User: What is the target, and where is the site?

Reply: It is a fragment of a kinesin light chain from Dikarya. The site is a surface formed almost entirely by helices, mixing nonpolar and polar side chains.

User: The target sequence is: MANLASTLWQQGKLDEAEELETQVLEARKRVLGPEHPSTLTSMANLASTLWQQGKLDEAEELETQHG

The starting binder, a nanobody, is: DVQLVESGGGLVQAGGSLRVSCAASGRTSYTAAMGWFRQAPGKEREFVAAIILIGDVTYYADSVKGRFTISRDSAKNTVYLQMNSLKPEDTAVYYCAAADRIYDDAYYDPSIYDYWGQGTQVTVSS

This is the structural model for those sequences.
Amino acid sequence: MANLASTLWQQGKLDEAEELETQVLEARKRVLGPEHPSTLTSMANLASTLWQQGKLDEAEELETQHG
Amino acid sequence: DVQLVESGGGLVQAGGSLRVSCAASGRTSYTAAMGWFRQAPGKEREFVAAIILIGDVTYYADSVKGRFTISRDSAKNTVYLQMNSLKPEDTAVYYCAAADRIYDDAYYDPSIYDYWGQGTQVTVSS
Repeated sequence: MANLASTLWQQGKLDEAEELETQVLEARKRVLGPEHPSTLTSMANLASTLWQQGKLDEAEELETQHG
Repeated sequence: DVQLVESGGGLVQAGGSLRVSCAASGRTSYTAAMGWFRQAPGKEREFVAAIILIGDVTYYADSVKGRFTISRDSAKNTVYLQMNSLKPEDTAVYYCAAADRIYDDAYYDPSIYDYWGQGTQVTVSS
């Protein structure tokens, strides 16, 4: 699921990447916890997608919450 | 696309300290991780340190743990490597690298990094 999101991102399919990345992030928060390195990796990737979509406020919120 | 510019390299005596910097320039881009690699003459490029830009999670090669610290200035999109207790074996060209996306357990692998600086020489004399 995470690798598919990276492929979609590289293809410019940002809405699909965002949707998949959000599902991965929520699952990782639940299974691994919000501070697990894999969860933080998923947050960083979602921030990248949001930034590319022009959703800069949402990307900044993710960075500020844990940065 | 992102261009990375390293600075701060030089000659230092063993036991000394040096700080190298890496600043993004050119087209603005979000990067999910930044890291430092080094290459000594006749050796392959090796991982030194990385930082994930959410949560500032840091990773270090065993050979530098406790001596080197990676950090960042989010306002300037700049990453630093503070190198303390330097040894002659730390002599190398230090390369900054950045990745648009992170893959689990791959932060030490140079192949996941999309952008590379031209390197800065660090020489540690005995």

Reply: Numbering runs sequentially along each chain, without an antibody scheme. All structures and outcomes here are computed, not measured.

User: The starting binder has no reliable pose, so its contacts are unknown. Would I54F in CDR2 with D109E in CDR3 leave binding unaffected?

Reply: Yes, predicted binding is essentially unchanged. A larger nonpolar side chain and a longer acid leave the pose unresolved, and the start remains the working design.

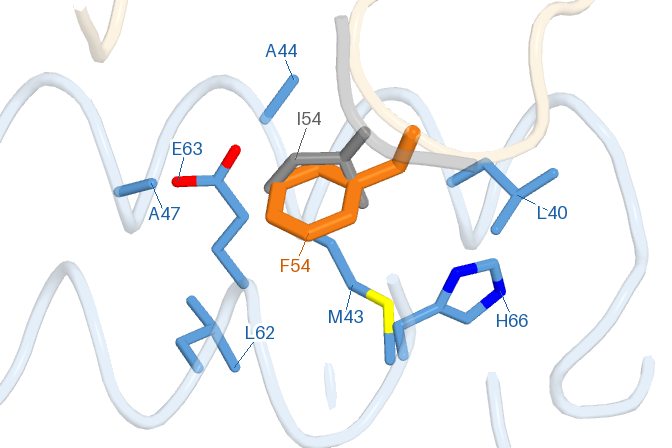
Binder substitution I54F near target M43, A44 and L62, with the old side chain gray, the new one orange and target residues blue. Dashes in these pictures mark polar contacts in a single prediction; a bond that most other predictions lack is treated as absent in the text.

User: How does Y30D, in CDR1, compare with the working design?

Reply: Its predicted affinity falls short. An acid replaces an aromatic ring, but with no dependable pose, contacts cannot explain the loss.

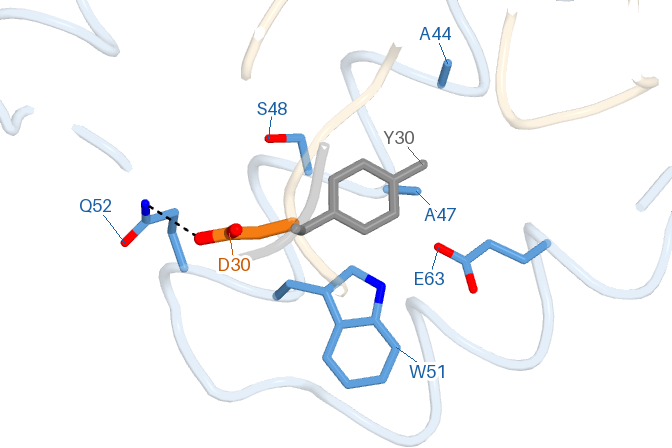
Y30D with target A47, S48 and W51.

User: Is I54K with R101N, in CDR3, likely to strengthen binding?

Reply: No, the pair is predicted to weaken it. A positive charge appears in CDR2 and another leaves CDR3; the pose stays uncertain, and neither can be singled out.

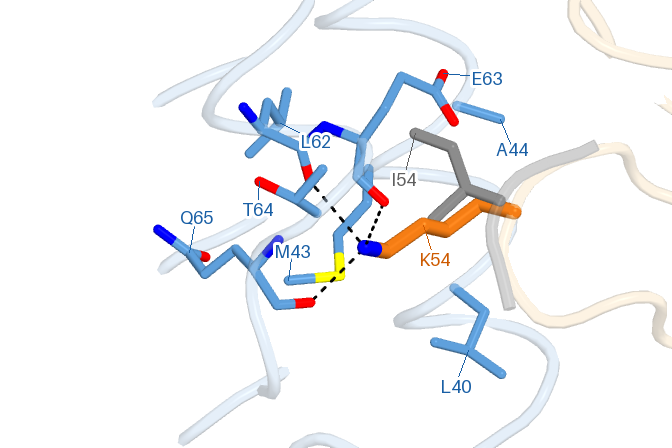
I54K with target L40, M43 and L62.

User: Is S29G in CDR1 with Y103L in CDR3 bad news for binding?

Reply: No, the prediction is neither good nor bad. Removing the serine side chain and the aromatic ring yields no settled pose.

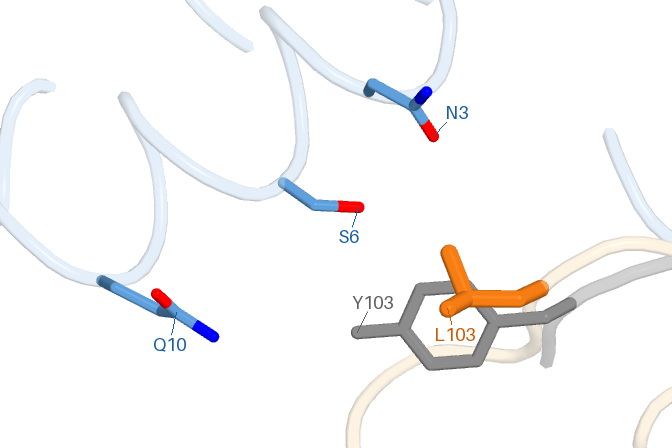
Y103L with target N3, S6 and Q10.

User: Would S29T, which adds a methyl group, leave binding unaffected?

Reply: Yes, modelled binding is about the same, and the binder's placement is still unclear.

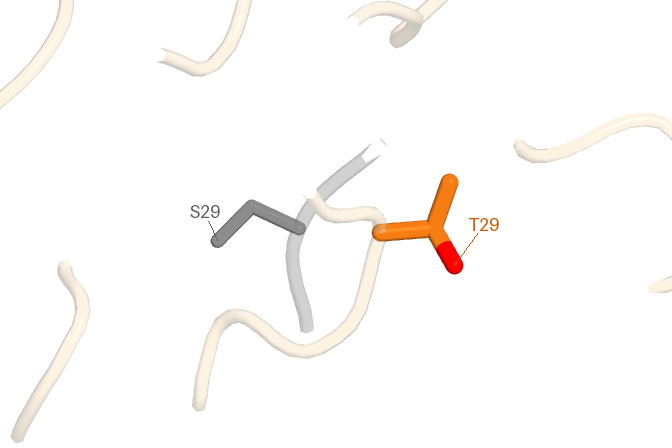
S29T, with the old binder laid onto the new pose and no target residue close enough to draw.

User: How does R101K compare?

Reply: It closely matches the working design in predicted affinity. It keeps the positive charge and again gives no trustworthy pose.

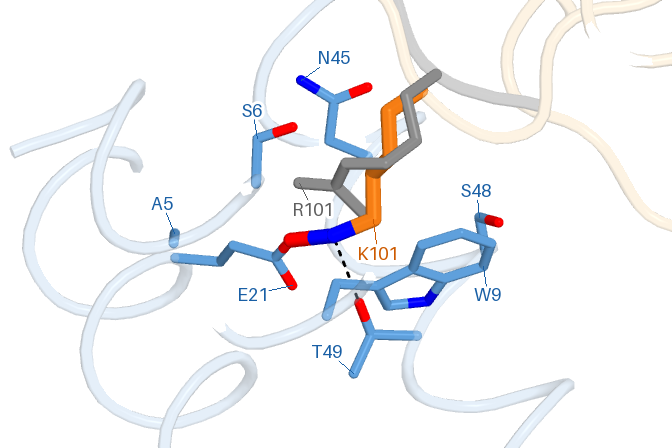
R101K with target W9, E21 and N45.

User: Is Y30F with R101N likely to strengthen binding?

Reply: Yes, binding is predicted to improve, and this becomes the working design. A credible pose emerges. Binder F30 rests against target A47, W51, A59 and E63, and its backbone hydrogen-bonds to S48. Binder N101 lies against target W9 and hydrogen-bonds to W9 and E21. Losing a hydroxyl may suit the largely nonpolar patch around F30, but neither substitution is tested alone.

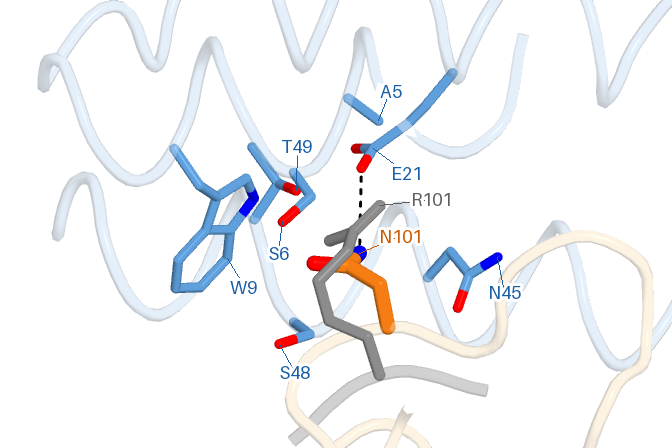
R101N with target W9, E21 and N45.

User: Binder D56, in CDR2, makes no lasting contact with the target. Is D56G bad news?

Reply: No, it is predicted to be neutral. Glycine makes no lasting contact either, so the position probably contributes little. Binder R27 picks up target Q52 and N101 picks up target N45, without evident benefit. D56 stays.

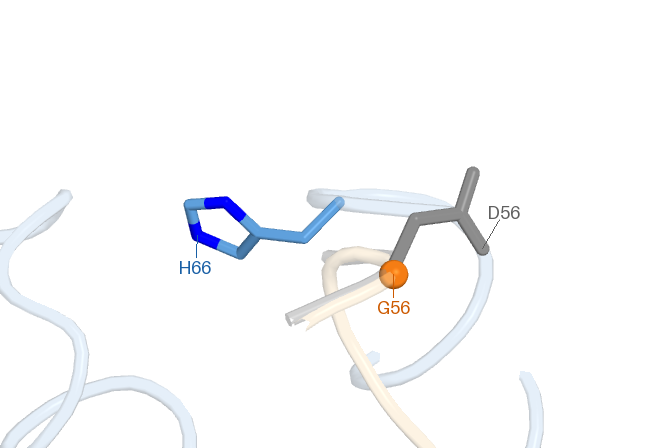
D56G with target H66.

User: Binder D100, in CDR3, leans on target W9, and its backbone hydrogen-bonds to S48. Would D100E leave binding unaffected?

Reply: No, predicted binding drops. Glutamate keeps those contacts, but binder N101 loses its hydrogen bond to target E21, while binder Y103 gains one and other contacts form nearby. The longer side chain may disturb the loop, though the contacts give no clear explanation. D100 stays.

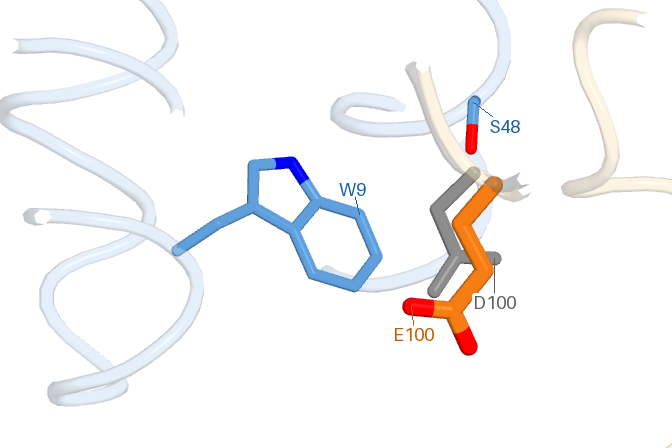
D100E with target W9 and S48.

User: Binder G55, in CDR2, only grazes target L40 and H66. How does G55K compare?

Reply: It falls far short in predicted affinity, and the pose is no longer reliable. The loop probably needs glycine's small size or backbone freedom, so G55 stays.

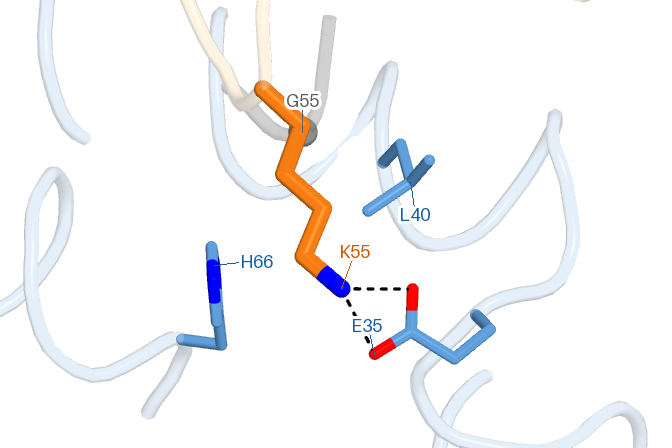
G55K with target E35, L40 and H66.

User: Binder N101 contacts target W9 and E21. Binder I102 sits against target T41, with a backbone hydrogen bond to N45. Is N101I with I102A likely to strengthen binding?

Reply: Yes, the predicted gain is large, and both enter the working design. I101 nestles among target A2, A5, W9 and N45, while A102 keeps the backbone bond. Binder D104 now touches target S38 and T41 and hydrogen-bonds to S38. Binder Y103 leaves target S6, and binder D105 loses its bond to S38 and its salt bridge with R28.

Isoleucine plausibly suits this mostly nonpolar pocket, and alanine may make room for D104, but their shares cannot be separated.

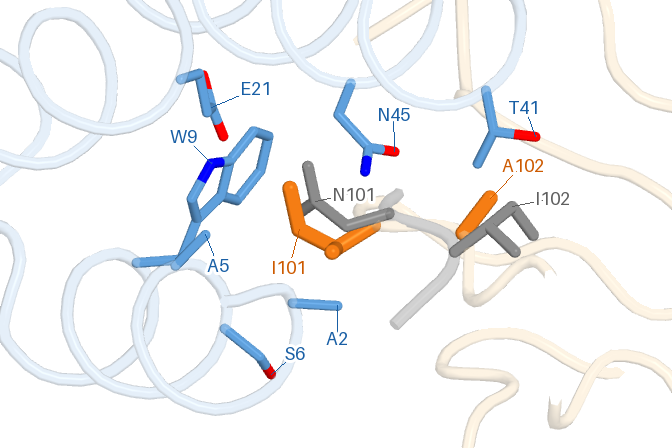
N101I and I102A with target A5, W9, T41 and N45.

User: Binder I52, in CDR2, just brushes target L40, T41 and A44, and D100 still meets W9 and S48. Is I52W with D100Y bad news?

Reply: Yes, predicted binding is far weaker. W52 touches and hydrogen-bonds to target T41, and Y100 keeps the aspartate's contacts, but binder F30 loses its packing against target A47, S48 and E63. The added bulk may shift the binder; either substitution could be responsible, and neither is kept.

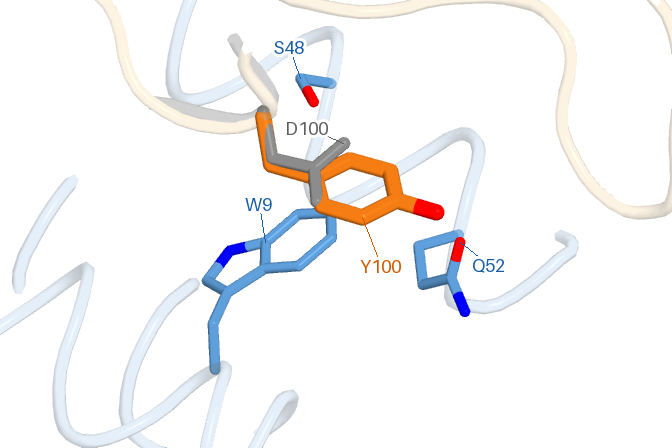
D100Y with target W9, S48 and Q52.

User: Binder I101 sits among target A2, A5, W9 and N45. Binder Y103 touches target A2 and N3 and hydrogen-bonds to N3. Would I101F with Y103F leave binding unaffected?

Reply: No, modelled binding drops, so the pair is set aside. F101 additionally reaches target S6 and E21, while F103 keeps only A2. A ring crowded against polar residues, or the lost hold on N3, could account for it.

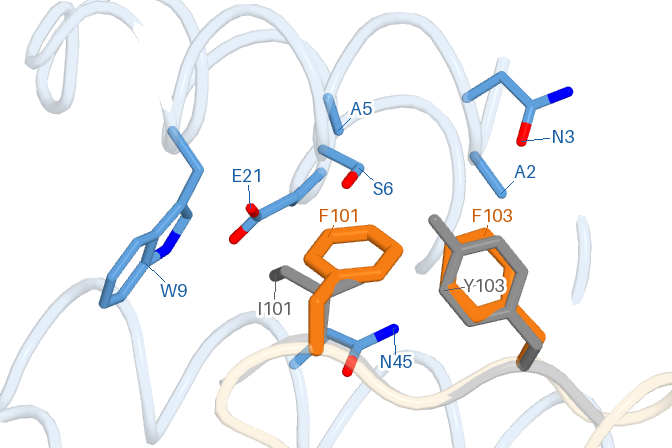
I101F and Y103F with target A2, N3, W9 and E21.

User: Binder F30 lies against target A47, S48, W51 and E63. How does F30H compare?

Reply: It outperforms the working design in predicted affinity and replaces it. H30 touches only target W51, but binder R27 now lies against target W9 and hydrogen-bonds to the side chain and backbone of S48. The compact, polar ring may let CDR1 settle so that the arginine can engage.

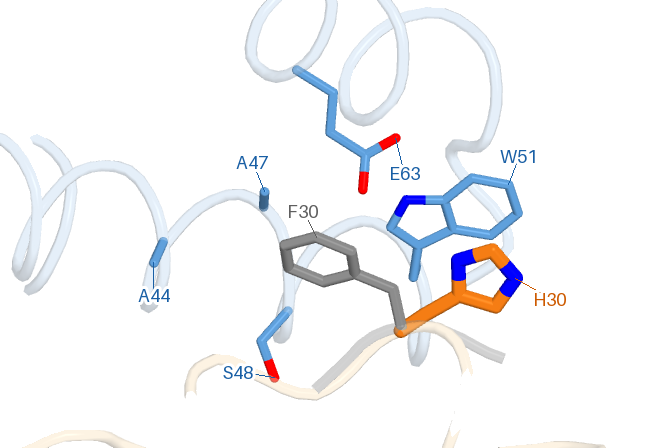
F30H with target A47, S48 and W51.

User: Binder H30 touches target W51, and binder I54 contacts target M43, A44, L62, E63 and H66. Is H30V with I54W likely to strengthen binding?

Reply: No, the prediction is weaker, and neither is kept. V30 still touches W51, and W54 adds target A47. Binder T28, L53 and D56 gain contacts, but R27 loses W9 and S48. That loss may matter more, although either substitution could cause it.

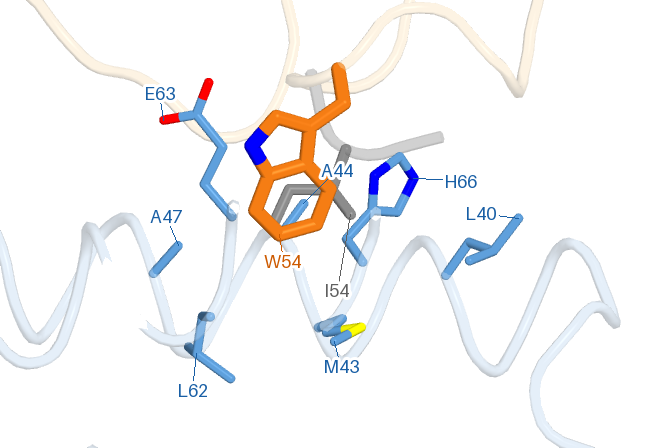
I54W with target M43, A44, A47 and L62.

User: Binder A32, in CDR1, sits against target A44 and N45, and D100 meets W9 and S48. Is A32Q with D100F bad news?

Reply: Yes, predicted binding falls sharply and no reliable pose remains. Both enlarge side chains that lie against the target, so crowding is plausible at either position. Both are dropped.

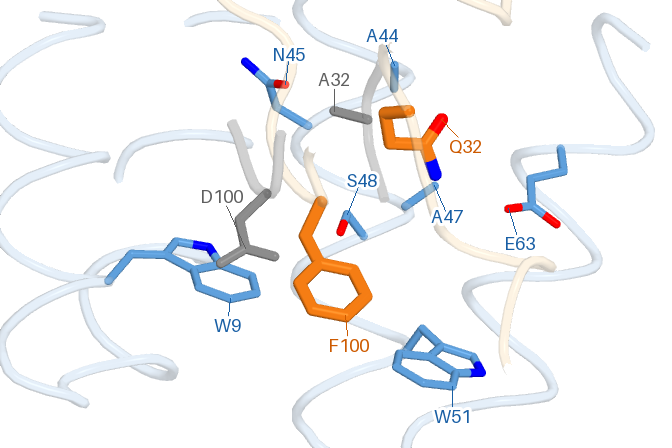
A32Q and D100F with target W9, A44, N45 and S48.

User: With binder D100 and I101 both against target W9, would D100I with I101Y leave binding unaffected?

Reply: No, computed binding drops a long way, and the working design stands. I100 keeps the aspartate's contacts. Y101 reaches target S6 and hydrogen-bonds to E21 but leaves A2 and A5. Binder H30 gains a backbone bond to target S48, while R27 loses W9 and S48. Tyrosine may fit the pocket poorly, or the aspartate may help position the loops.

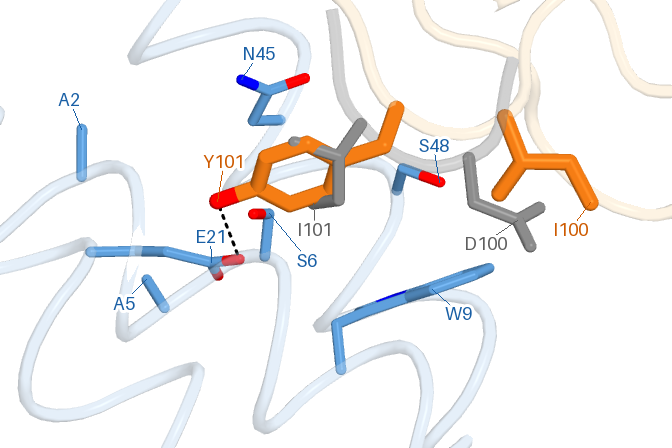
D100I and I101Y with target A5, W9, E21 and S48.

User: Binder H30 touches target W51, while binder D104 contacts target S38 and T41 and hydrogen-bonds to S38. How does H30F with D104I compare?

Reply: It falls far short in predicted affinity and is not kept. F30 regains target A47, S48 and E63, but binder R27 again loses W9 and S48. I104 touches target P37 and S38 without the hydrogen bond. H30F alone undoes an earlier, smaller gain, so losing the aspartate probably adds to the damage.

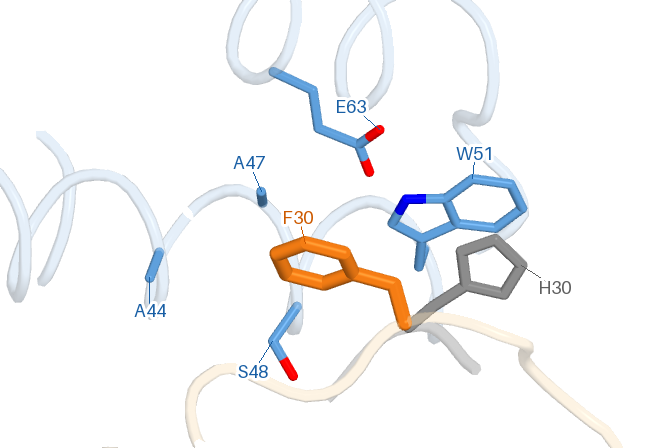
H30F with target A47, S48, W51 and E63.

User: Which design is best overall?

Reply: The one from the F30H step, carrying Y30H, R101I and I102A relative to the start. It has a confidently modelled interface and far better predicted binding.

Its sequence is: DVQLVESGGGLVQAGGSLRVSCAASGRTSHTAAMGWFRQAPGKEREFVAAIILIGDVTYYADSVKGRFTISRDSAKNTVYLQMNSLKPEDTAVYYCAAADIAYDDAYYDPSIYDYWGQGTQVTVSS

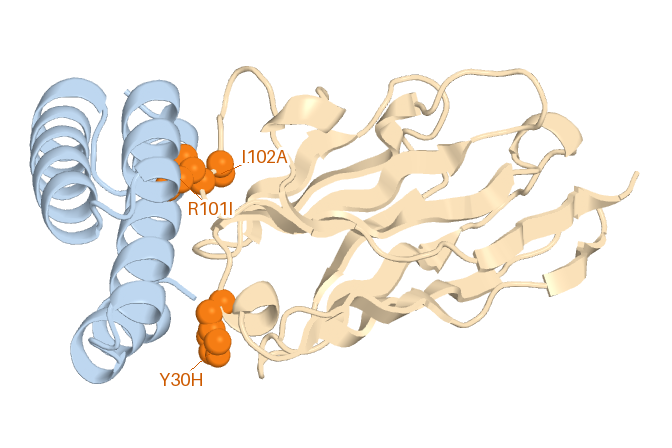
The whole final complex, with the target pale blue, the binder pale orange and side chains that differ from the start as orange spheres.

User: What does this target want from a binder?

Reply: In CDR3, the predictions favor isoleucine at 101 for the pocket of target A2, A5, W9 and N45, paired with alanine at 102, whose backbone bonds to N45. They favor aspartate at 100 beside target W9, tyrosine at 103 against A2 and N3, and aspartate at 104 bonding to S38.

In CDR1, they favor histidine at 30 against target W51, with R27 reaching W9, S48 and Q52, and a small A32 against A44 and N45. In CDR2, the favored design has nonpolar I54 against target M43, A44 and L62, V57 against P37 and L40, and G55 bonding backbone to backbone with H66.

The predictions argue against lysine at 55 and even the conservative glutamate at 100. Bulkier residues at 32, 52 and 54, rings at 100 and 101, and isoleucine at 104 also look unfavorable, though that evidence comes from paired substitutions. Extra contacts alone are a poor guide to predicted affinity here.